The most distinctive residue of the site was a tryptophan, set in a helix near the N terminus of the target, a HigA2-like helix-turn-helix domain-containing protein. The binder was a nanobody of 118 residues.

Target sequence: MSDEIYGSVWDALADTEQEAANLKARSALLFEIRKAVQGWGLSQEGAAKRLGLTRPRTNDLLRGKLAKFSLDALVNIAAAARLEIEIRVKDAA

Starting nanobody: QVQLVESGGGLVQPGGSLRLSCVASGFIDDLSLVNWFRQAPGKEREFVAGVLVLKSKTYYADSVKGRFTVSRDDAKNTVYLQMNSLKPEDTGVYYCKRVDELLKEELWGQGTQVTVSS

Computed backbone of the complex, before any changes:
Amino acid sequence: MSDEIYGSVWDALADTEQEAANLKARSALLFEIRKAVQGWGLSQEGAAKRLGLTRPRTNDLLRGKLAKFSLDALVNIAAAARLEIEIRVKDAA
Amino acid sequence: QVQLVESGGGLVQPGGSLRLSCVASGFIDDLSLVNWFRQAPGKEREFVAGVLVLKSKTYYADSVKGRFTVSRDDAKNTVYLQMNSLKPEDTGVYYCKRVDELLKEELWGQGTQVTVSS
């Protein structure tokens, strides 16, 4: 009812299917990176040092500022966090 | 777990103003849609206004356009609803709702009462 007005967040967030696919991929990486970093239990400064990032950049990452991170950047950060990425692709039904 | 707490409701005369706050206990990330809903006694909950965080895009129900404004304070993890030129038909319990695709979560606050009466 009132929820029907909004649909999914992806319908609100993306103007095209290509944009939506890109956002979904970046979101998945950001989710895993944030989870890993939070699991370290380090200060923001310690996390920044371990990731090879500045404190402001690390803050943006932890706050989920997805707009500030390209897919390429997230892949590199995931590697710095010692995450291995496995990609599975299937036909869209 | 993120929690949402609304505040700022109260009793106000027609033509008056109120500012509601929706405070999140954690960060409001870019994949969040934060909306305000209201429910008058005996009626269904209805959409009022909202914000798409990633693009800072705001949306309003026709009944409140020009009178209500949604804004954010990112540092405080807070979304505001500024309500001006209030009318008796604006009376109800106001809820904030967060739909978050990063966390795969959908959360409601407990609500804050707004009463517009002369």
């Amino acid at each position: 009812m009132s929820d029907e007005i909004y649909g999914s967040v992806w319908d609100a967030l993306a103007d095209t299917e290509q944009e939506a696919a890109n956002l979904k991929a970046r979101s998945a990486l950001l989710f895993e990176i944030r989870k890993a970093v939070q699991g370290w239990g380090l200060s923001q400064e310690g996390a920044a040092k371990r990731l090879g990032l500045t404190r402001p950049r690390t803050n943006d990452l932890l706050r989920g500022k997805l707009a500030k991170f390209s897919l390429d950047a997230l892949v590199n950060i995931a590697a710095a966090a010692r995450l291995e990425i496995e990609i599975r692709v299937k036909d869209a039904a | 777990q993120v929690q949402l707490v609304e505040s700022g409701g109260g009793l106000v005369q027609p033509g008056g103003s109120l500012r509601l706050s929706c405070v999140a206990s954690g960060f409001i990330d870019d994949l969040s849609l934060v909306n305000w809903f209201r429910q008058a006694p005996g009626k269904e909950r209805e959409f009022v206004a909202g914000v798409l965080v990633l693009k800072s895009k705001t949306y309003y129900a026709d009944s409140v356009k020009g009178r209500f404004t949604v804004s954010r304070d990112d540092a405080k993890n807070t979304v505001y609803l500024q309500m001006n030129s209030l009318k008796p038909e604006d009376t109800g319990v106001y809820y904030c709702k967060r739909v978050d695709e990063l966390l795969k979560e959908e959360l409601w606050g407990q609500g804050t009462q707004v009463t517009v009466s002369s």

All structures and changes in binding were computed, not measured. Residues were numbered sequentially along each chain, without an antibody numbering scheme.

## Trial 1: D29N

The D29N variant was predicted to bind the target about as well as the running best, here the starting design, and was not kept. In CDR1, aspartate and asparagine both lay against target G64, suggesting that this contact did not need a charge.

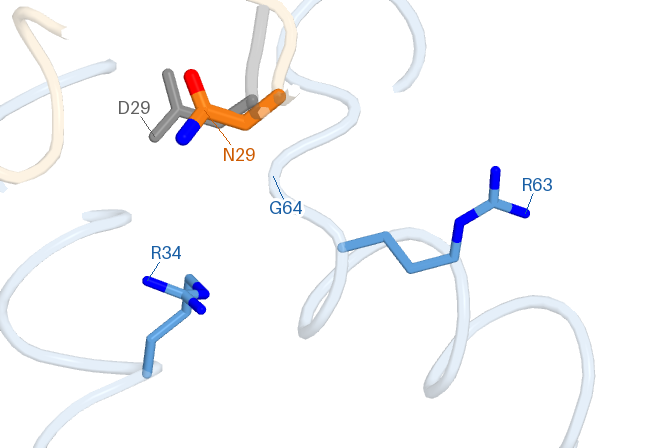
D29N near target R34, R63 and G64, with the old side chain in gray, the new one in orange and target residues in blue. Throughout, dashed lines are the polar contacts of just the one model drawn; a bond that most other predictions lack is treated as absent in the text.

## Trial 2: L33I

When L33I was introduced into CDR1, the modelled complex was tighter, and the mutation was carried forward. Leucine had only grazed target V9, whereas isoleucine grazed both V9 and A12. Elsewhere, binder Y59 settled against target I5. Branching closer to the backbone may have adjusted how the nanobody sat on this nonpolar patch.

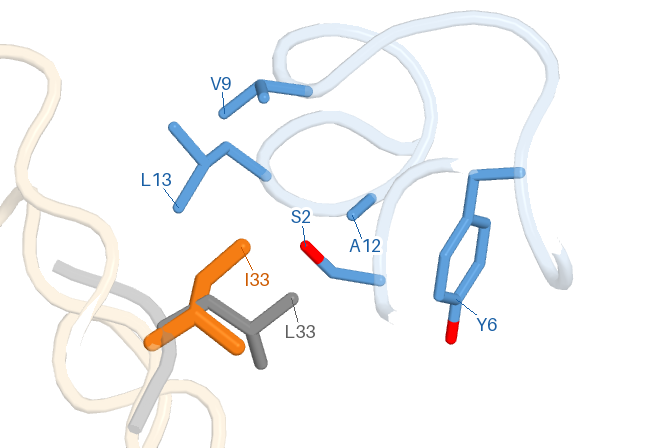
L33I with target S2, Y6, V9, A12 and L13.

## Trial 3: K55P

What K55P produced was weaker predicted binding, so lysine stayed. From CDR2, it had formed salt bridges with target D15 and E19. The variant could not be placed reliably on the target, but proline lacks the charge for those bridges and also restricts the backbone.

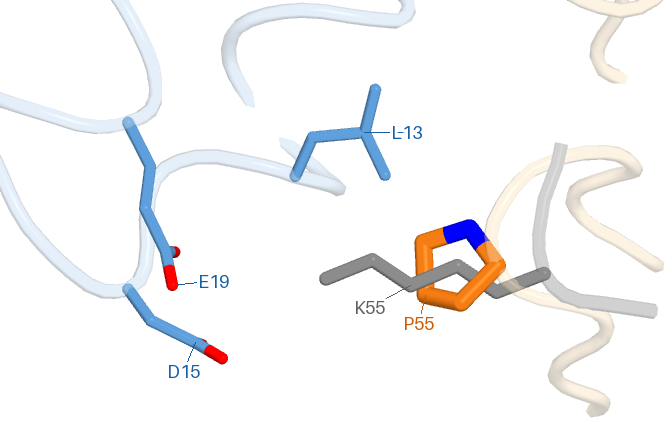
K55P with target L13, D15 and E19.

## Trial 4: K55T

Judged against the running best, K55T conferred diminished binding in the model and was dropped. Threonine merely brushed target L13, and the bridges to D15 and E19 were gone. Since two very different replacements both fell short, loss of the positive charge was the simplest shared explanation.

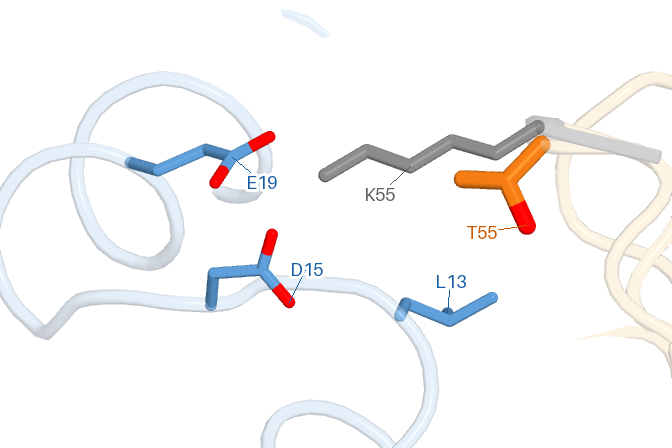
K55T with target L13, D15 and E19.

## Trial 5: D30G

In silico, D30G lowered affinity sharply and was discarded. In CDR1, D30 had made a main-chain hydrogen bond with the backbone of target G64, rested against K65 and L66, and hydrogen-bonded to the backbone of L66 and A67. No dependable structure emerged for the variant complex. Glycine probably removed an anchoring side chain while loosening the loop.

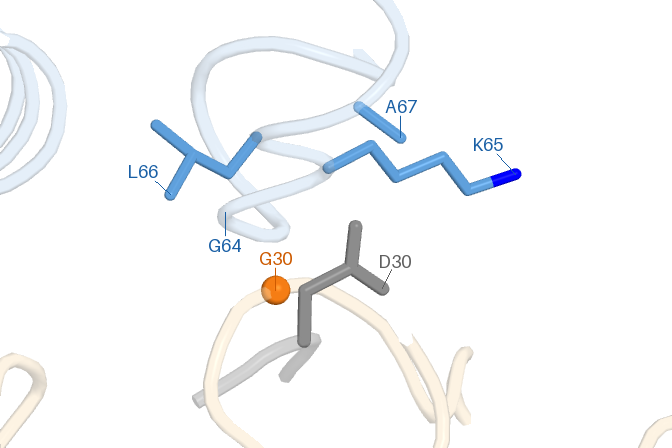
D30G beside target G64, K65, L66 and A67.

## Trial 6: F27Q

The F27Q variant was expected to bind less avidly than the running best, so phenylalanine remained. Its ring, in CDR1, had lain against target R63, while the variant's placement was uncertain. An aromatic face can cover the long side chain of an arginine, and flexible, polar glutamine was presumably a poor substitute.

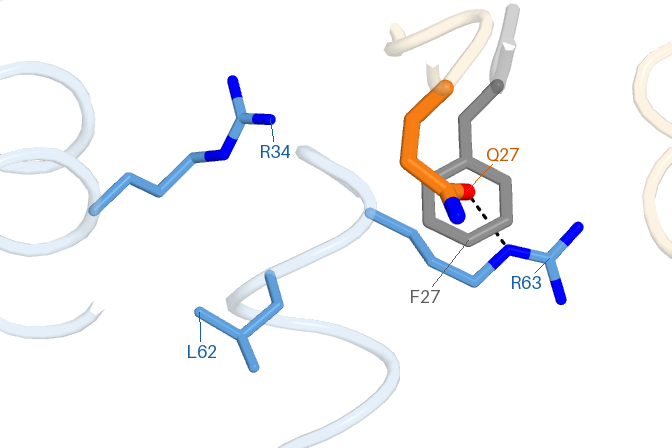
F27Q with target R34, L62 and R63.

## Trial 7: Y59R

With Y59R in CDR2, the predicted complex was tighter, and the mutation joined L33I in the running best. Tyrosine had leaned on target I5. Arginine kept that contact, reached Y6 and formed a salt bridge with D3. Binder F37 also met target E4, and binder V99 and E101 met target M1. Arginine appeared to suit this acidic yet partly hydrophobic segment by carrying a positive charge on a long aliphatic stem.

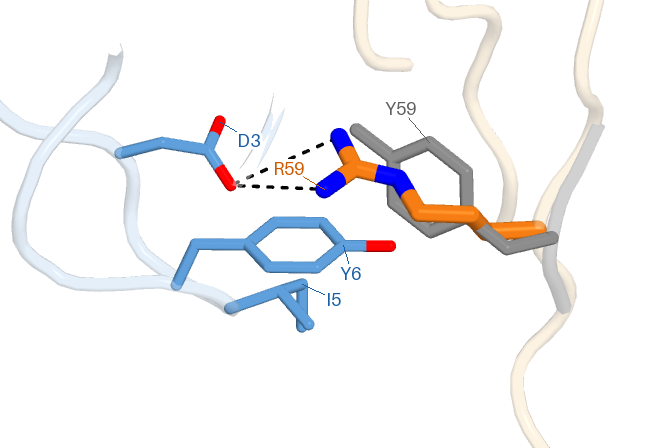
Y59R with target D3, I5 and Y6.

## Trial 8: D29N

What D29N produced on this new background was weaker computed binding, and aspartate was retained. Either residue touched target G64, so the local contact did not explain the result. The losses lay elsewhere: binder F37 parted from target E4, and binder E101 from target M1.

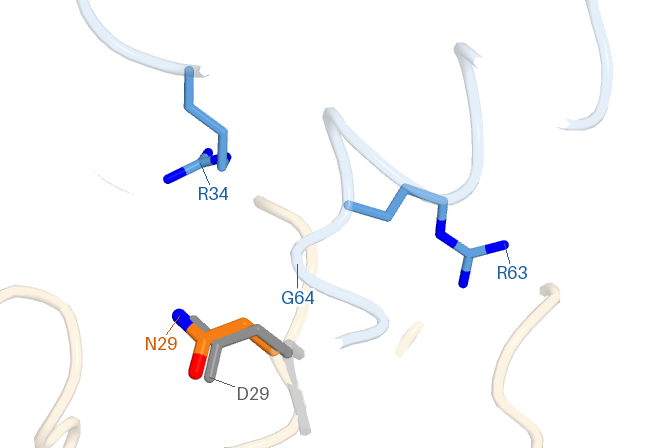
D29N with target R34, R63 and G64.

## Trial 9: D30T

Compared with the running best, D30T conferred greatly diminished predicted binding and was set aside. The variant had no trustworthy placement to compare with aspartate's hydrogen bonds to target G64, L66 and A67. Threonine, like glycine, lacks a carboxylate, which suggested that this group mattered for gripping the target's backbone.

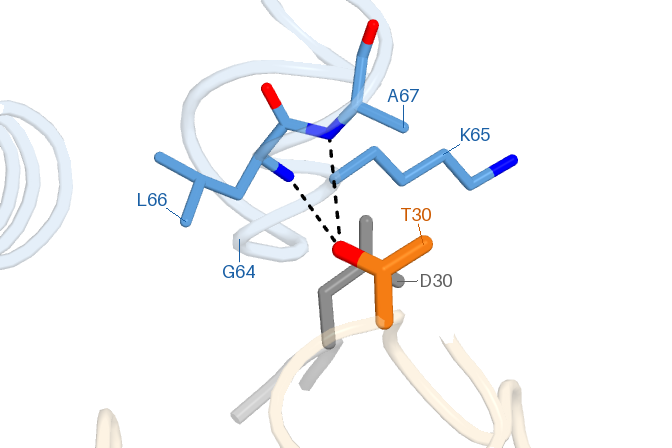
D30T beside target G64, K65, L66 and A67.

## Trial 10: L54N

In the calculations, L54N lowered affinity steeply, and it was not adopted. The CDR2 leucine had nestled against target L23 and A67, whereas the variant's binding arrangement was unresolved. Asparagine is close to leucine in size, but its amide is costly to strip of water and probably matched these nonpolar partners badly.

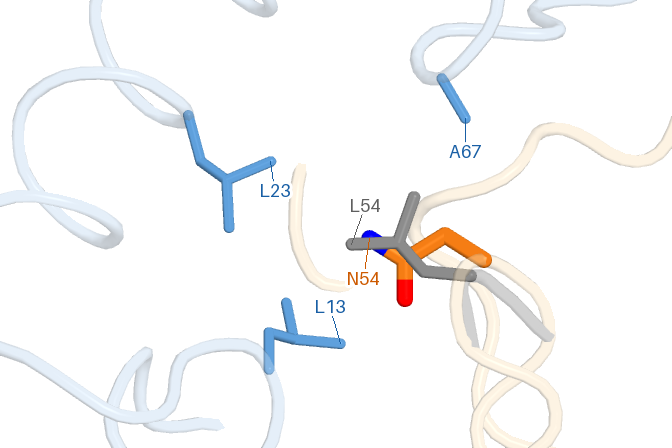
L54N with target L13, L23 and A67.

## Trial 11: K104A

The K104A variant was predicted to bind far less avidly than the running best and was rejected. This CDR3 lysine had made only glancing contact with target M1, and the variant could not be positioned with confidence. The contacts did not account for so large a loss.

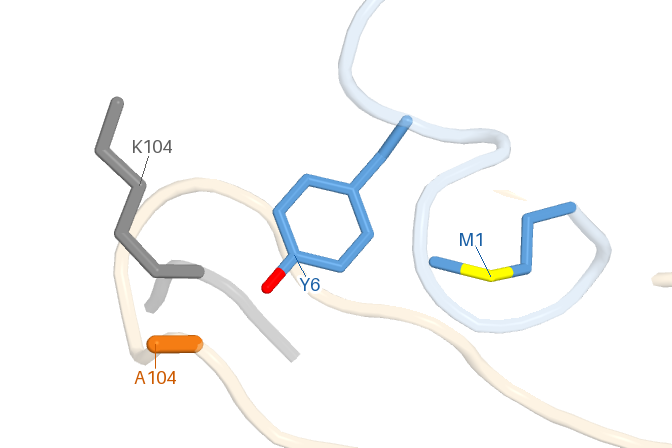
K104A with target M1 and Y6.

## Trial 12: R59L

When R59L was introduced, the modelled complex was weaker, so arginine stayed. Leucine gave up the salt bridge to target D3 and only skimmed I5 and Y6. Binder F37 and V99 lost their respective contacts with target E4 and M1, although a potentially repulsive approach of binder R72 to target K65 also disappeared. Arginine's advantage over both leucine and tyrosine pointed to a benefit from charge combined with reach.

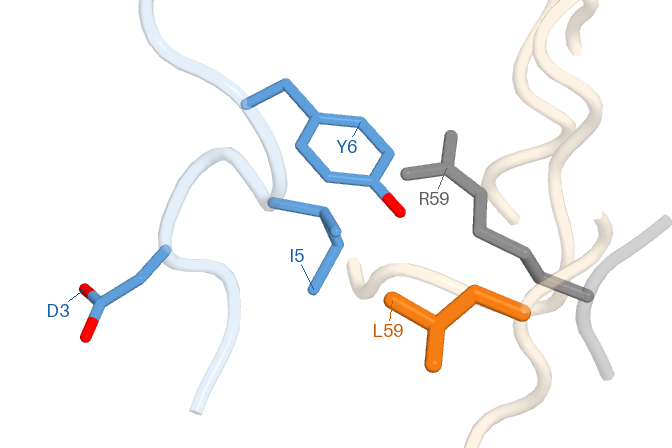
R59L with target D3, I5 and Y6.

## Trial 13: L54F

What L54F produced was much weaker predicted binding, and leucine was kept. Phenylalanine still lay against target L23 and A67, and binder I33 gained firmer contact with target V9, but binder V99 and E101 both lost target M1. The larger ring may have shifted the nanobody. Together with L54N, this suggested that size and shape mattered here as well as hydrophobicity.

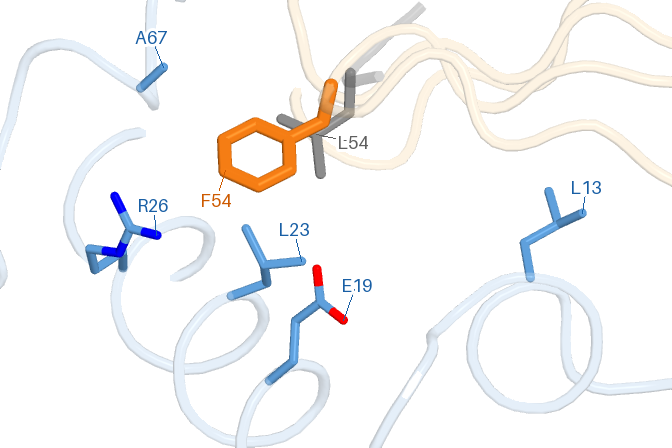
L54F among target L13, E19, L23, R26 and A67.

## Trial 14: L52I

Judged against the running best, L52I conferred improved binding in the model and was carried forward with L33I and Y59R. Both isomers contacted target A12 from CDR2. The gains appeared in CDR3, where binder E101 reached target L13 and binder L103 reached target F31, so the benefit may have come indirectly, through a small change in fit.

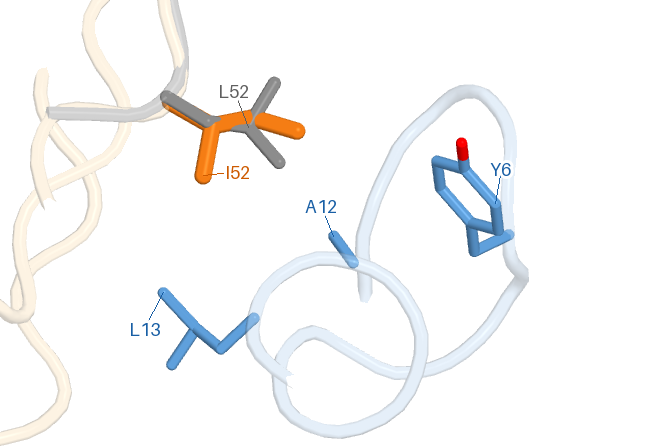
L52I with target Y6, A12 and L13.

## Trial 15: D29N

In silico, D29N left affinity essentially unaltered, and the running best stood. The contact with target G64 again persisted. Across the backgrounds tried, asparagine had been neutral twice and unfavorable once, showing that the predicted effect of a mutation could depend on the rest of the design.

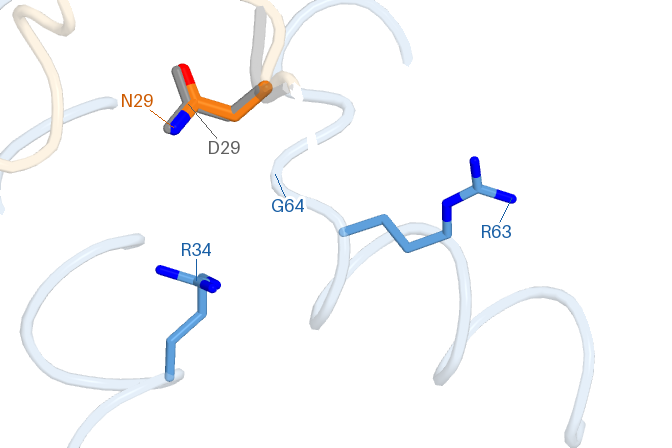
D29N near target R34, R63 and G64.

## Trial 16: E101V

The E101V variant was expected to bind less avidly than the running best and was dropped. From CDR3, glutamate had contacted target M1, V9, W10 and L13 and hydrogen-bonded to the M1 backbone. Valine retained V9, W10 and L13 but lost M1, and the salt bridge between binder D74 and target R63 also vanished. Even among hydrophobic neighbors, a longer side chain with a polar tip seemed useful.

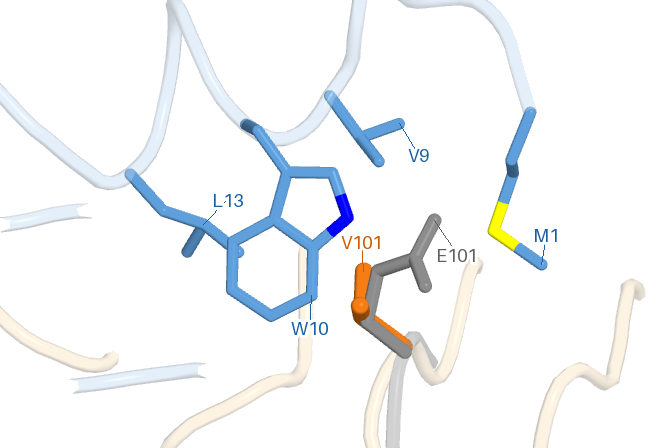
E101V with target M1, V9, W10 and L13.

## Trial 17: E105D

With E105D in CDR3, the predicted complex was about as tight as before, and the mutation was not kept. Either acid made only marginal contact with target M1. Binder I33 closed on target V9 and binder E101 gained a hydrogen bond to target W10, while binder L103 lost target F31. These changes may have offset one another.

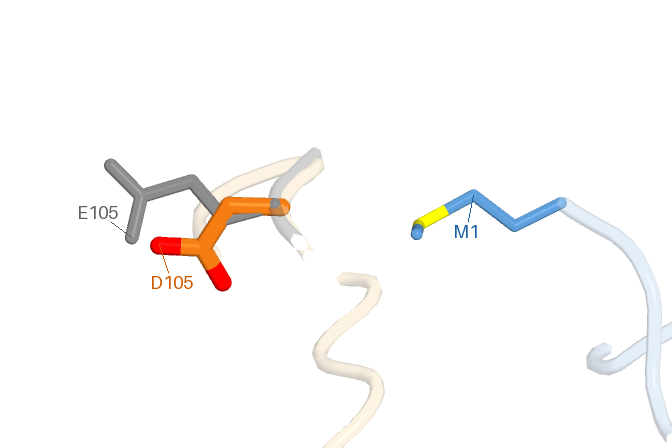
E105D beside target M1.

## The final design and what the target favored

The best design overall carried L33I, L52I and Y59R and was predicted to bind far better than the starting nanobody, although its interface was modelled with only moderate confidence.

Final sequence: QVQLVESGGGLVQPGGSLRLSCVASGFIDDLSIVNWFRQAPGKEREFVAGVIVLKSKTRYADSVKGRFTVSRDDAKNTVYLQMNSLKPEDTGVYYCKRVDELLKEELWGQGTQVTVSS

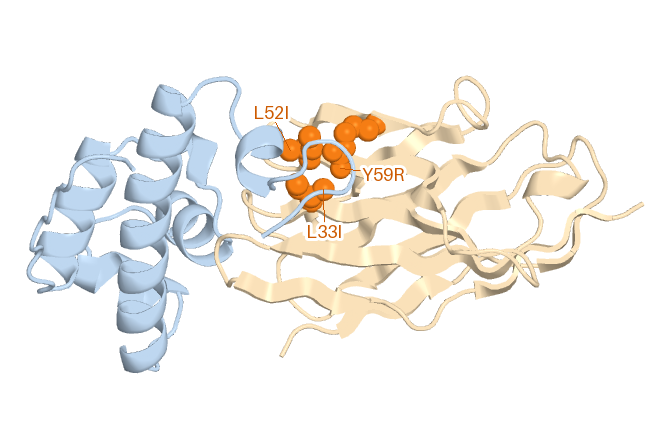
The whole final complex, with the target in pale blue, the binder in pale orange and side chains that differ from the start as orange spheres.

In CDR1, the predictions favored an aspartate at binder position 30 to hold the target backbone around G64 to A67, an aromatic ring at 27 against target L62 and R63, and isoleucine at 33. In CDR2, they favored isoleucine at 52 against target A12 and leucine at 54 against target L23 and A67. Long, positive side chains were preferred opposite the target's acids, with binder K55 facing D15 and E19 and binder R59 facing D3. In CDR3, they favored glutamate at 101, spanning target M1 and the W10 patch, and lysine at 104, for reasons the contacts left unclear. Binder L31 and L102 added nonpolar contacts but were never varied.

The changes to avoid most, by these predictions, were glycine or threonine at 30, a polar or bulkier residue at 54, and alanine at 104. Removing the ring at 27 or the charge at 55, 59 or 101 also weakened modelled binding, while asparagine at 29 and aspartate at 105 offered no gain.